User: The target is a DUF1878 family protein from Bacillaceae. Where does this 85-residue minibinder sit on it?

Target: MTNYDIGEKIKMLEYHQKLLLKMVKETNLKFDFLIVEKSLSQKETGDILALCEKLSIDMKKQKAEGFVHFHPLFHEFQAGLQPKLEAREVIEACVEQGLFLPLMLEMKKYC

Starting binder: MSARERLIRRFEYYEERLPEGGFRLRDYVETYEFLVEENPRLGEVILRNIERIVEEHPGLDPELRRELEEIAERLRRLIEEARRR

Modelled complex:
Amino acid sequence: MTNYDIGEKIKMLEYHQKLLLKMVKETNLKFDFLIVEKSLSQKETGDILALCEKLSIDMKKQKAEGFVHFHPLFHEFQAGLQPKLEAREVIEACVEQGLFLPLMLEMKKYC
Amino acid sequence: MSARERLIRRFEYYEERLPEGGFRLRDYVETYEFLVEENPRLGEVILRNIERIVEEHPGLDPELRRELEEIAERLRRLIEEARRR
């Protein structure tokens, strides 16, 4: 039990080290900074990225169907985040880093 | 050559030769030095995570504990130095 937990935490620290090395080369990596700051694992980060991809696809479909309000997508985004994350901070970090811009600019309206 | 440029060159060297990773916490202590200078808060987060691991796992492998405590001590010094500037 404790040995499994330790291995996962060491993997997280190694993952964070890779993100930090990217920040040495590139500015404005606010999403990567948030991952390290909130102690998110690579798996947890992947879950967030997958959620954002799904919602981006859903929003594109809904816009093509004539939707102009996306409150249900915002609620799905909010509900899909890890408890330690707030929607506003994730949205701001993604916008700054250039991730999922159409989705994030829309979701920003509901903060 | 700046510390930033040296670190970037080491990163590119390792990417080119060790594509599976090979990043060990100890091998990249220079990253913490650069990071804490620019962003002391991020250094504090990393330090807190290391301290939590050591505190929550008293049966931790002695060699790994020693390595983690050494890194934590370096981070404490770097953070303290950055705050004095």

Model: The site is mostly helical. Target I6, I10, L13, L20, L21, V24 and F33 provide hydrophobic surface, while target D5, K9, Q17, E37 and S39 offer polar partners. All structures and binding effects here are inferred by computation, not observed. Mutations always refer to the binder, and each variant is built on and compared with the running best.

User: What does R24L/Y28R do?

Model: It is predicted to bind more weakly. Y28 in helix 2 lies against target Q17 and L21, while loop residue R24 grazes that glutamine. The variant has no reliable pose, but a charged arginine plausibly suits the target leucine less than an aromatic ring does.

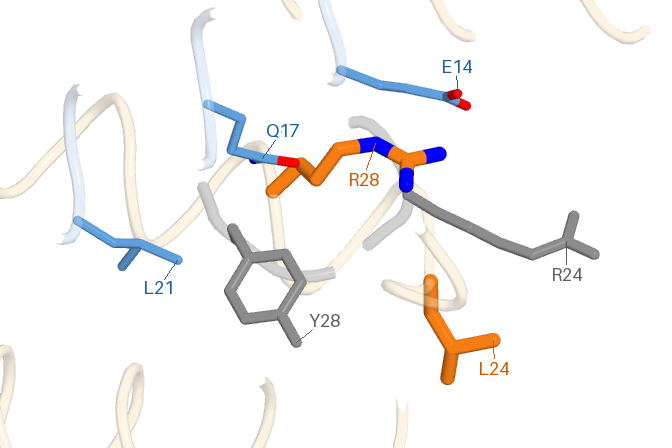
R24L/Y28R is overlaid on the earlier pose near target E14, Q17 and L21, with old side chains gray, new ones orange and target residues blue. In every panel, a dashed line is a polar contact in that particular model; the discussion ignores those that don't recur across predictions.

User: And T31L/V45W?

Model: This is expected to be a weaker binder. T31 in helix 2 meets target L20 and L21, and V45 in helix 3 meets target E37. The larger replacements may crowd these spots, though their placement is uncertain.

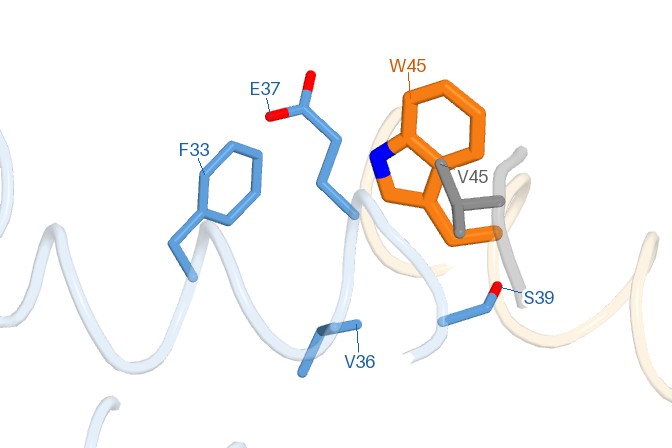
V45W is shown with target F33, V36, E37 and S39.

User: What about I8L/I46T?

Model: The pair is predicted to improve binding and becomes the running best. In helix 1, L8 keeps isoleucine's contacts with target V24 and K25. In helix 3, the smaller T46 only brushes target L20, where isoleucine packs. These contacts do not explain the gain.

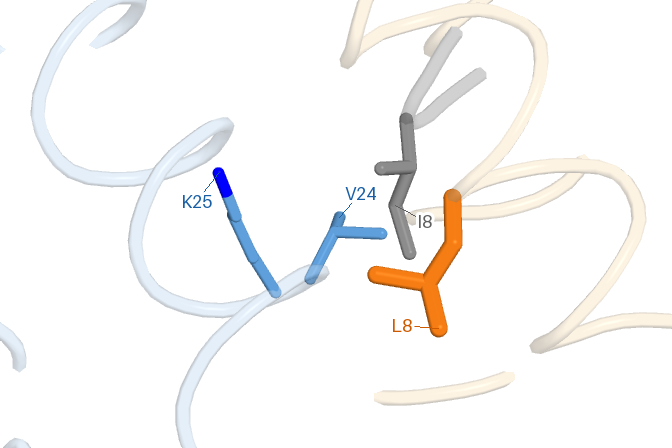
I8L is shown with target V24 and K25.

User: How does Y32L/I53V fare?

Model: It is predicted to bind far more weakly. Y32 in helix 2 hydrogen-bonds to target Q17, and I53 in helix 3 rests on target K9 and L13. No dependable pose emerges, but leucine lacks the hydroxyl and valine has less reach, so either could contribute.

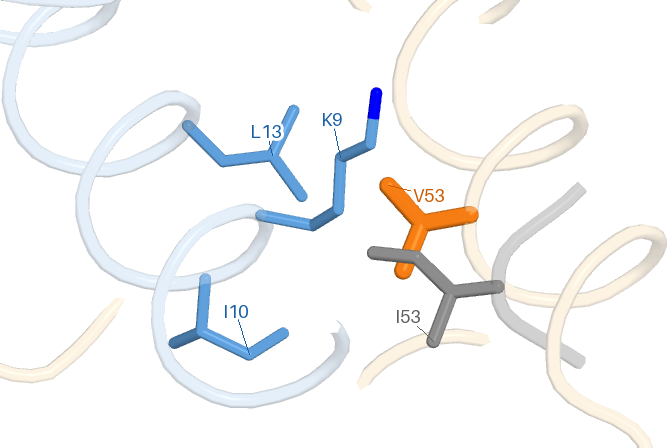
I53V is shown with target K9, I10 and L13.

User: And R4E/E56W?

Model: These mutations are predicted to impair binding greatly. R4 in helix 1 hydrogen-bonds to the backbone of target V24 and K25. E56 in helix 3 forms a salt bridge with target K9, despite sitting near the like-charged target D5. The new arrangement is unclear, but glutamate cannot donate those bonds, and tryptophan has no charge to pair.

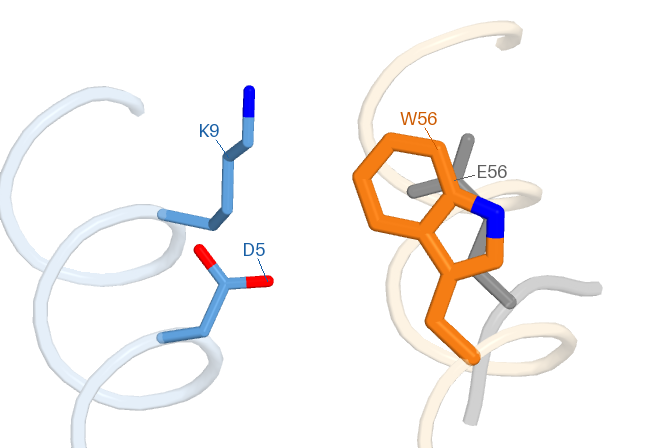
E56W is shown with target D5 and K9.

User: What happens with Y32Q/V45W?

Model: It is expected to be a much weaker binder, with no trustworthy pose. Glutamine can hydrogen-bond but lacks the ring that Y32 lays against target Q17. Tryptophan may be too bulky for valine's place beside target V36 and E37, although V45W is never tested alone.

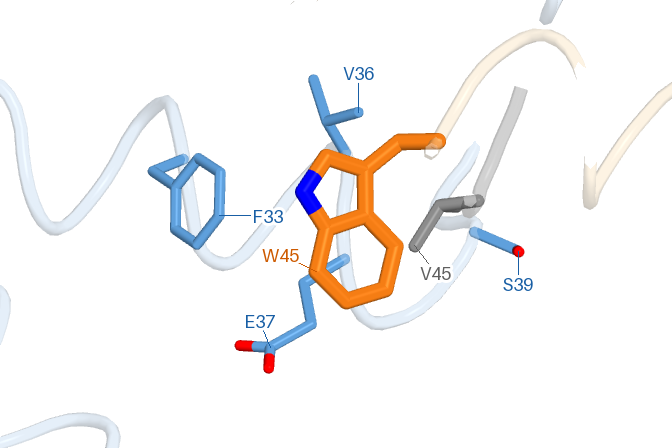
V45W appears beside target F33, V36, E37 and S39.

User: What about R41N/N49F?

Model: This variant is predicted to bind much more weakly. In helix 3, R41 touches target F33 and pairs with target E37, while N49 hydrogen-bonds to target S39. The new contacts are unresolved, but losing both the positive charge and the amide at 49 is a likely cost.

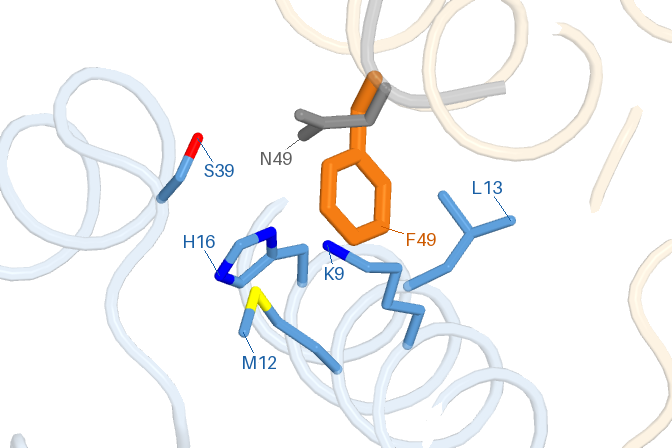
N49F is shown with target M12, L13, H16 and S39.

User: And F34L alone?

Model: It is predicted to impair binding. Neither side chain at this helix 2 position steadily touches the target here. Elsewhere, binder Y32 loses its hydrogen bond to target Q17 as binder T31 gains one, and binder E56 loses its salt bridge. Phenylalanine may help indirectly, by positioning the helices.

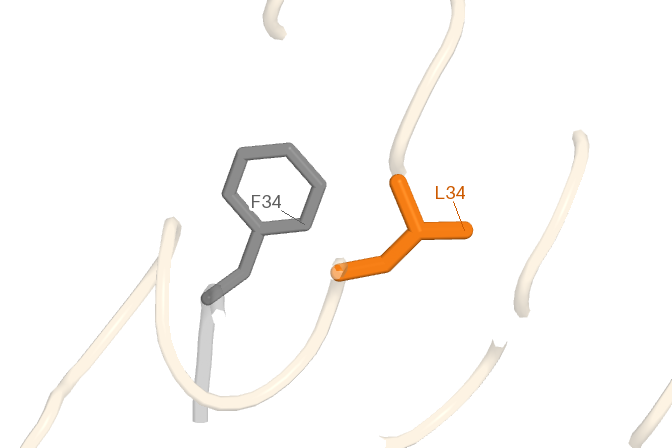
F34L is shown with no target residue close enough to draw.

User: How about F23E/R24E?

Model: A far weaker binder is expected. In this loop, F23 lies against target E14 and Q17, and R24 skims the latter. The variant cannot be placed confidently, but added negative charge near target E14 suggests repulsion.

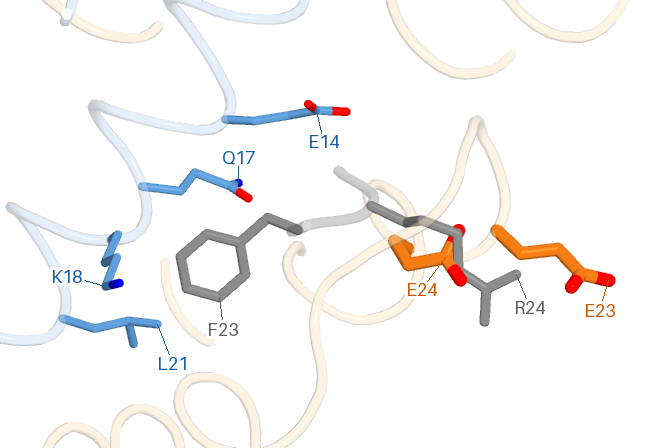
F23E/R24E is overlaid on the earlier pose near target E14, Q17 and K18.

User: What does F23R do?

Model: It is predicted to bind more weakly. The ring's packing against target E14 and Q17 gives way to glancing contact with target E14 and K18. An opposite charge apparently does not compensate for the flat ring.

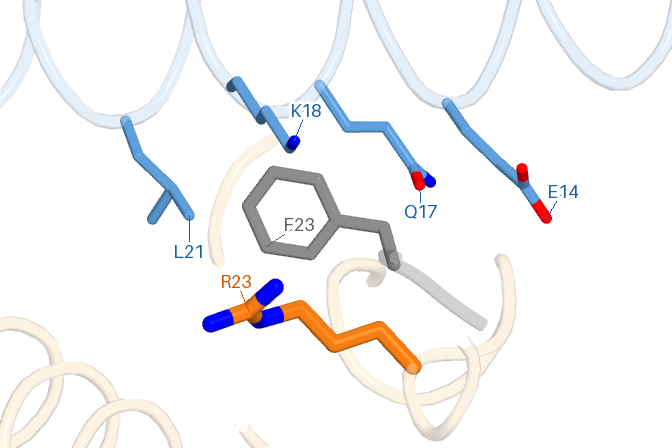
F23R is shown with target E14, Q17, K18 and L21.

User: And F23H/L35F?

Model: This pair is predicted to bind more tightly and is carried forward. H23 keeps a ring against target E14 and adds hydrogen bonds to that residue's backbone and to target Q17. In helix 2, F35 retains leucine's contact with target L20 and also reaches target M23. A polar ring seems well matched to position 23, but either mutation could supply the gain.

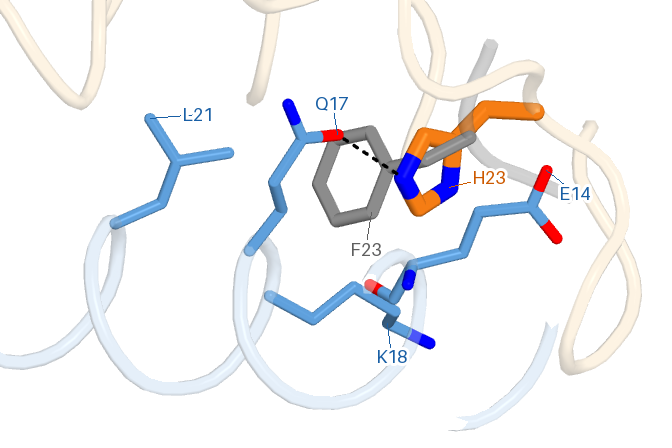
F23H is shown with target E14, Q17, K18 and L21.

User: What about R4K/L42I?

Model: It is expected to be a stronger binder and becomes the running best. K4 stays against target V24 without arginine's backbone hydrogen bond. In helix 3, I42 keeps target F33 and E37 but gives up target M23 and V36. Elsewhere, binder L8 gains target L21, and binder T31 replaces H23 in hydrogen-bonding to target Q17. The local losses do not explain the result, which may reflect a shifted overall fit.

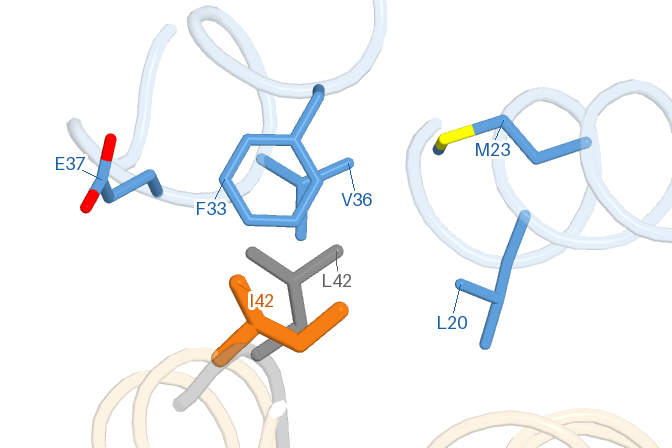
L42I is shown with target M23, F33, V36 and E37.

User: How does L8I/L25R fare?

Model: It is predicted to impair binding severely. I8 holds target V24 and K25 but loses target L21. In helix 2, L25 sits on target L13, whereas R25 only grazes target I10 and E14. A charge probably suits this hydrophobic spot poorly, though both mutations may matter.

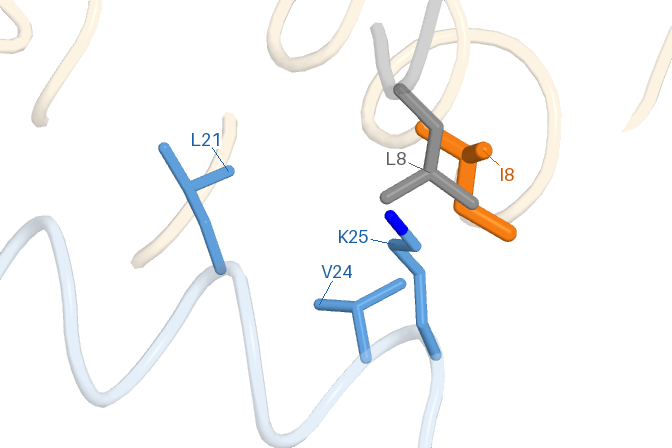
L8I is shown with target L21, V24 and K25.

User: And F35V alone?

Model: It is predicted to improve binding, so V35 joins the running best. Phenylalanine touches target L20, M23 and V24, while valine keeps only the leucine. However, binder H23 regains its packing with target E14 and its hydrogen bond to target Q17, and binder L25 reaches target I10. The smaller side chain may let that region settle closer.

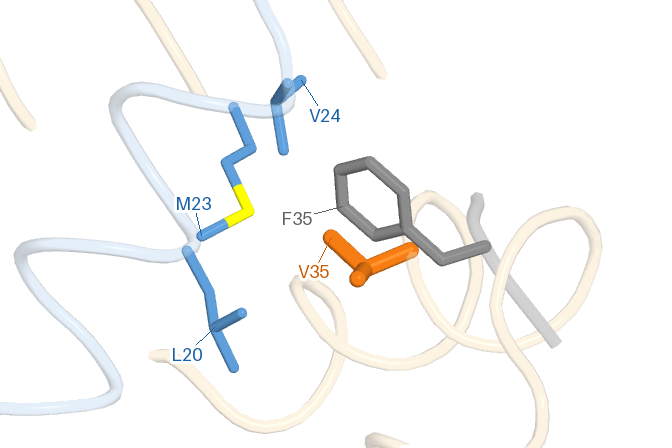
F35V is shown with target L20, M23 and V24.

User: What happens with G22W/L60D?

Model: The variant is predicted to bind far more weakly, and its pose is uncertain. Both positions lie in loops: G22 has no steady target contact, and L60 covers target I6. Aspartate is a poor partner for isoleucine, and replacing glycine may strain its loop.

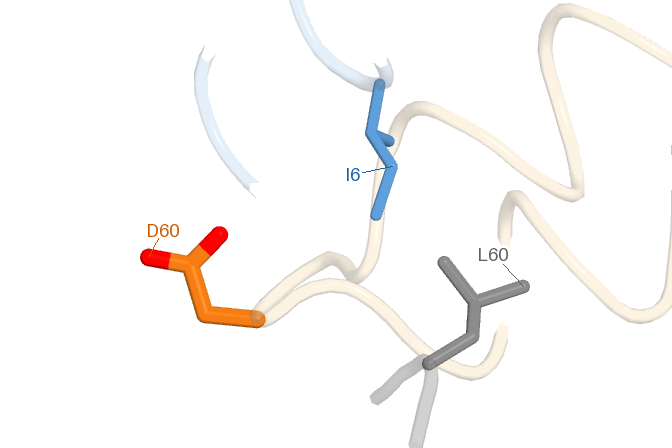
L60D is overlaid on the earlier pose near target I6.

User: What about L8W/V45N?

Model: It is expected to be a much weaker binder. W8 keeps target K25 but loses target V24. N45 trades valine's packing against target E37 for hydrogen bonds to target S39 and the backbone of target V36. Binder H23 and L25 also lose packing, and the new bonds apparently cannot offset these losses.

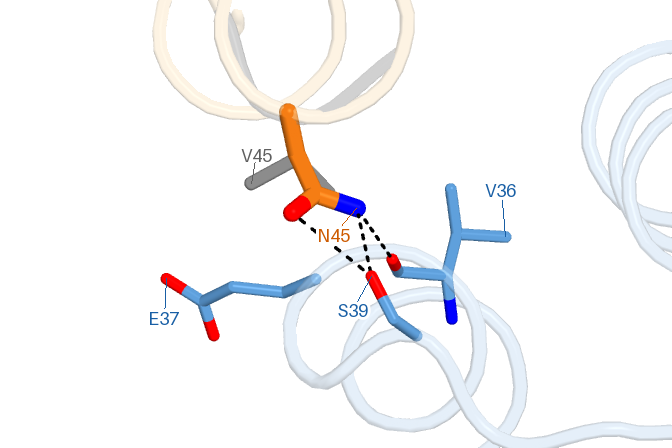
V45N is shown with target V36, E37 and S39.

User: And N49T?

Model: This mutation is predicted to impair binding. Threonine touches target L13 instead of hydrogen-bonding to target S39, and binder E56 loses its salt bridge with target K9. Asparagine's longer reach probably suits the serine better.

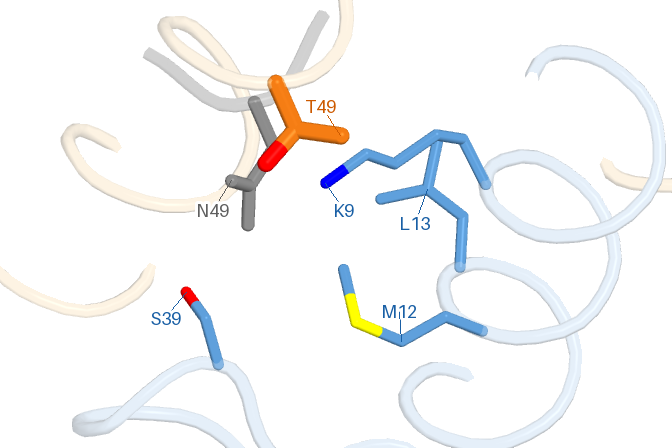
N49T is shown with target K9, M12, L13 and S39.

User: How about N49S/I50T?

Model: It is predicted to bind much more weakly, with no reliable placement. Serine may be too short to keep asparagine's bond to target S39. I50 in helix 3 scarcely meets target L13, so any cost of threonine there may involve the binder's own packing.

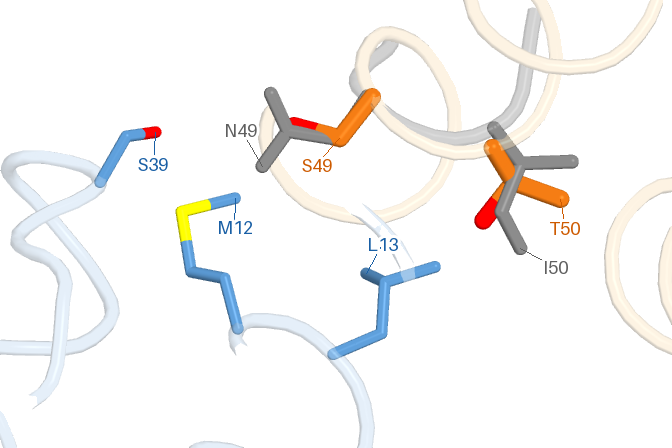
N49S/I50T is shown with target M12, L13 and S39.

User: Which design is the best overall?

Model: The one carrying R4K/I8L/F23H/L35V/L42I/I46T relative to the start. It is predicted to bind far more tightly than the starting binder, and its interface is modelled with confidence.

Final binder: MSAKERLLRRFEYYEERLPEGGHRLRDYVETYEFVVEENPRIGEVTLRNIERIVEEHPGLDPELRRELEEIAERLRRLIEEARRR

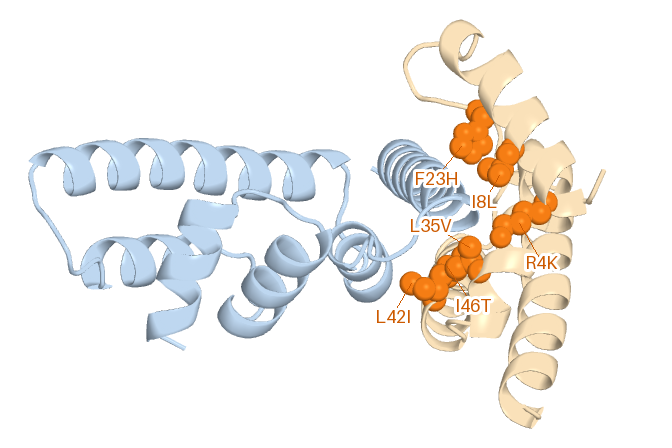
The final complex has the target in pale blue, the binder in pale orange and side chains that differ from the start as orange spheres.

User: What does this target want from a binder?

Model: The predictions favor hydrophobic packing along the site. Binder L7, L8, F11, Y28, T31 and V35 cover the patch formed by target L20, L21 and V24. Binder I42 meets target F33 and V36, while binder L25, L60 and L68 cover the stretch of target I6, I10 and L13. More bulk need not help, since valine is favored over phenylalanine at binder position 35.

They also favor well-placed polar partners: hydrogen-bonding rings at binder 23 and 32 for target Q17, asparagine at binder 49 for target S39, a positive charge at binder 41 for target E37, and a negative one at binder 56 for target K9.

Single mutations argue against F23R, F34L and N49T. Paired mutations, where blame is less certain, suggest avoiding acids at binder 23 and 24, charges at 25, 28 and 60, and tryptophan at 8, 22, 45 and 56.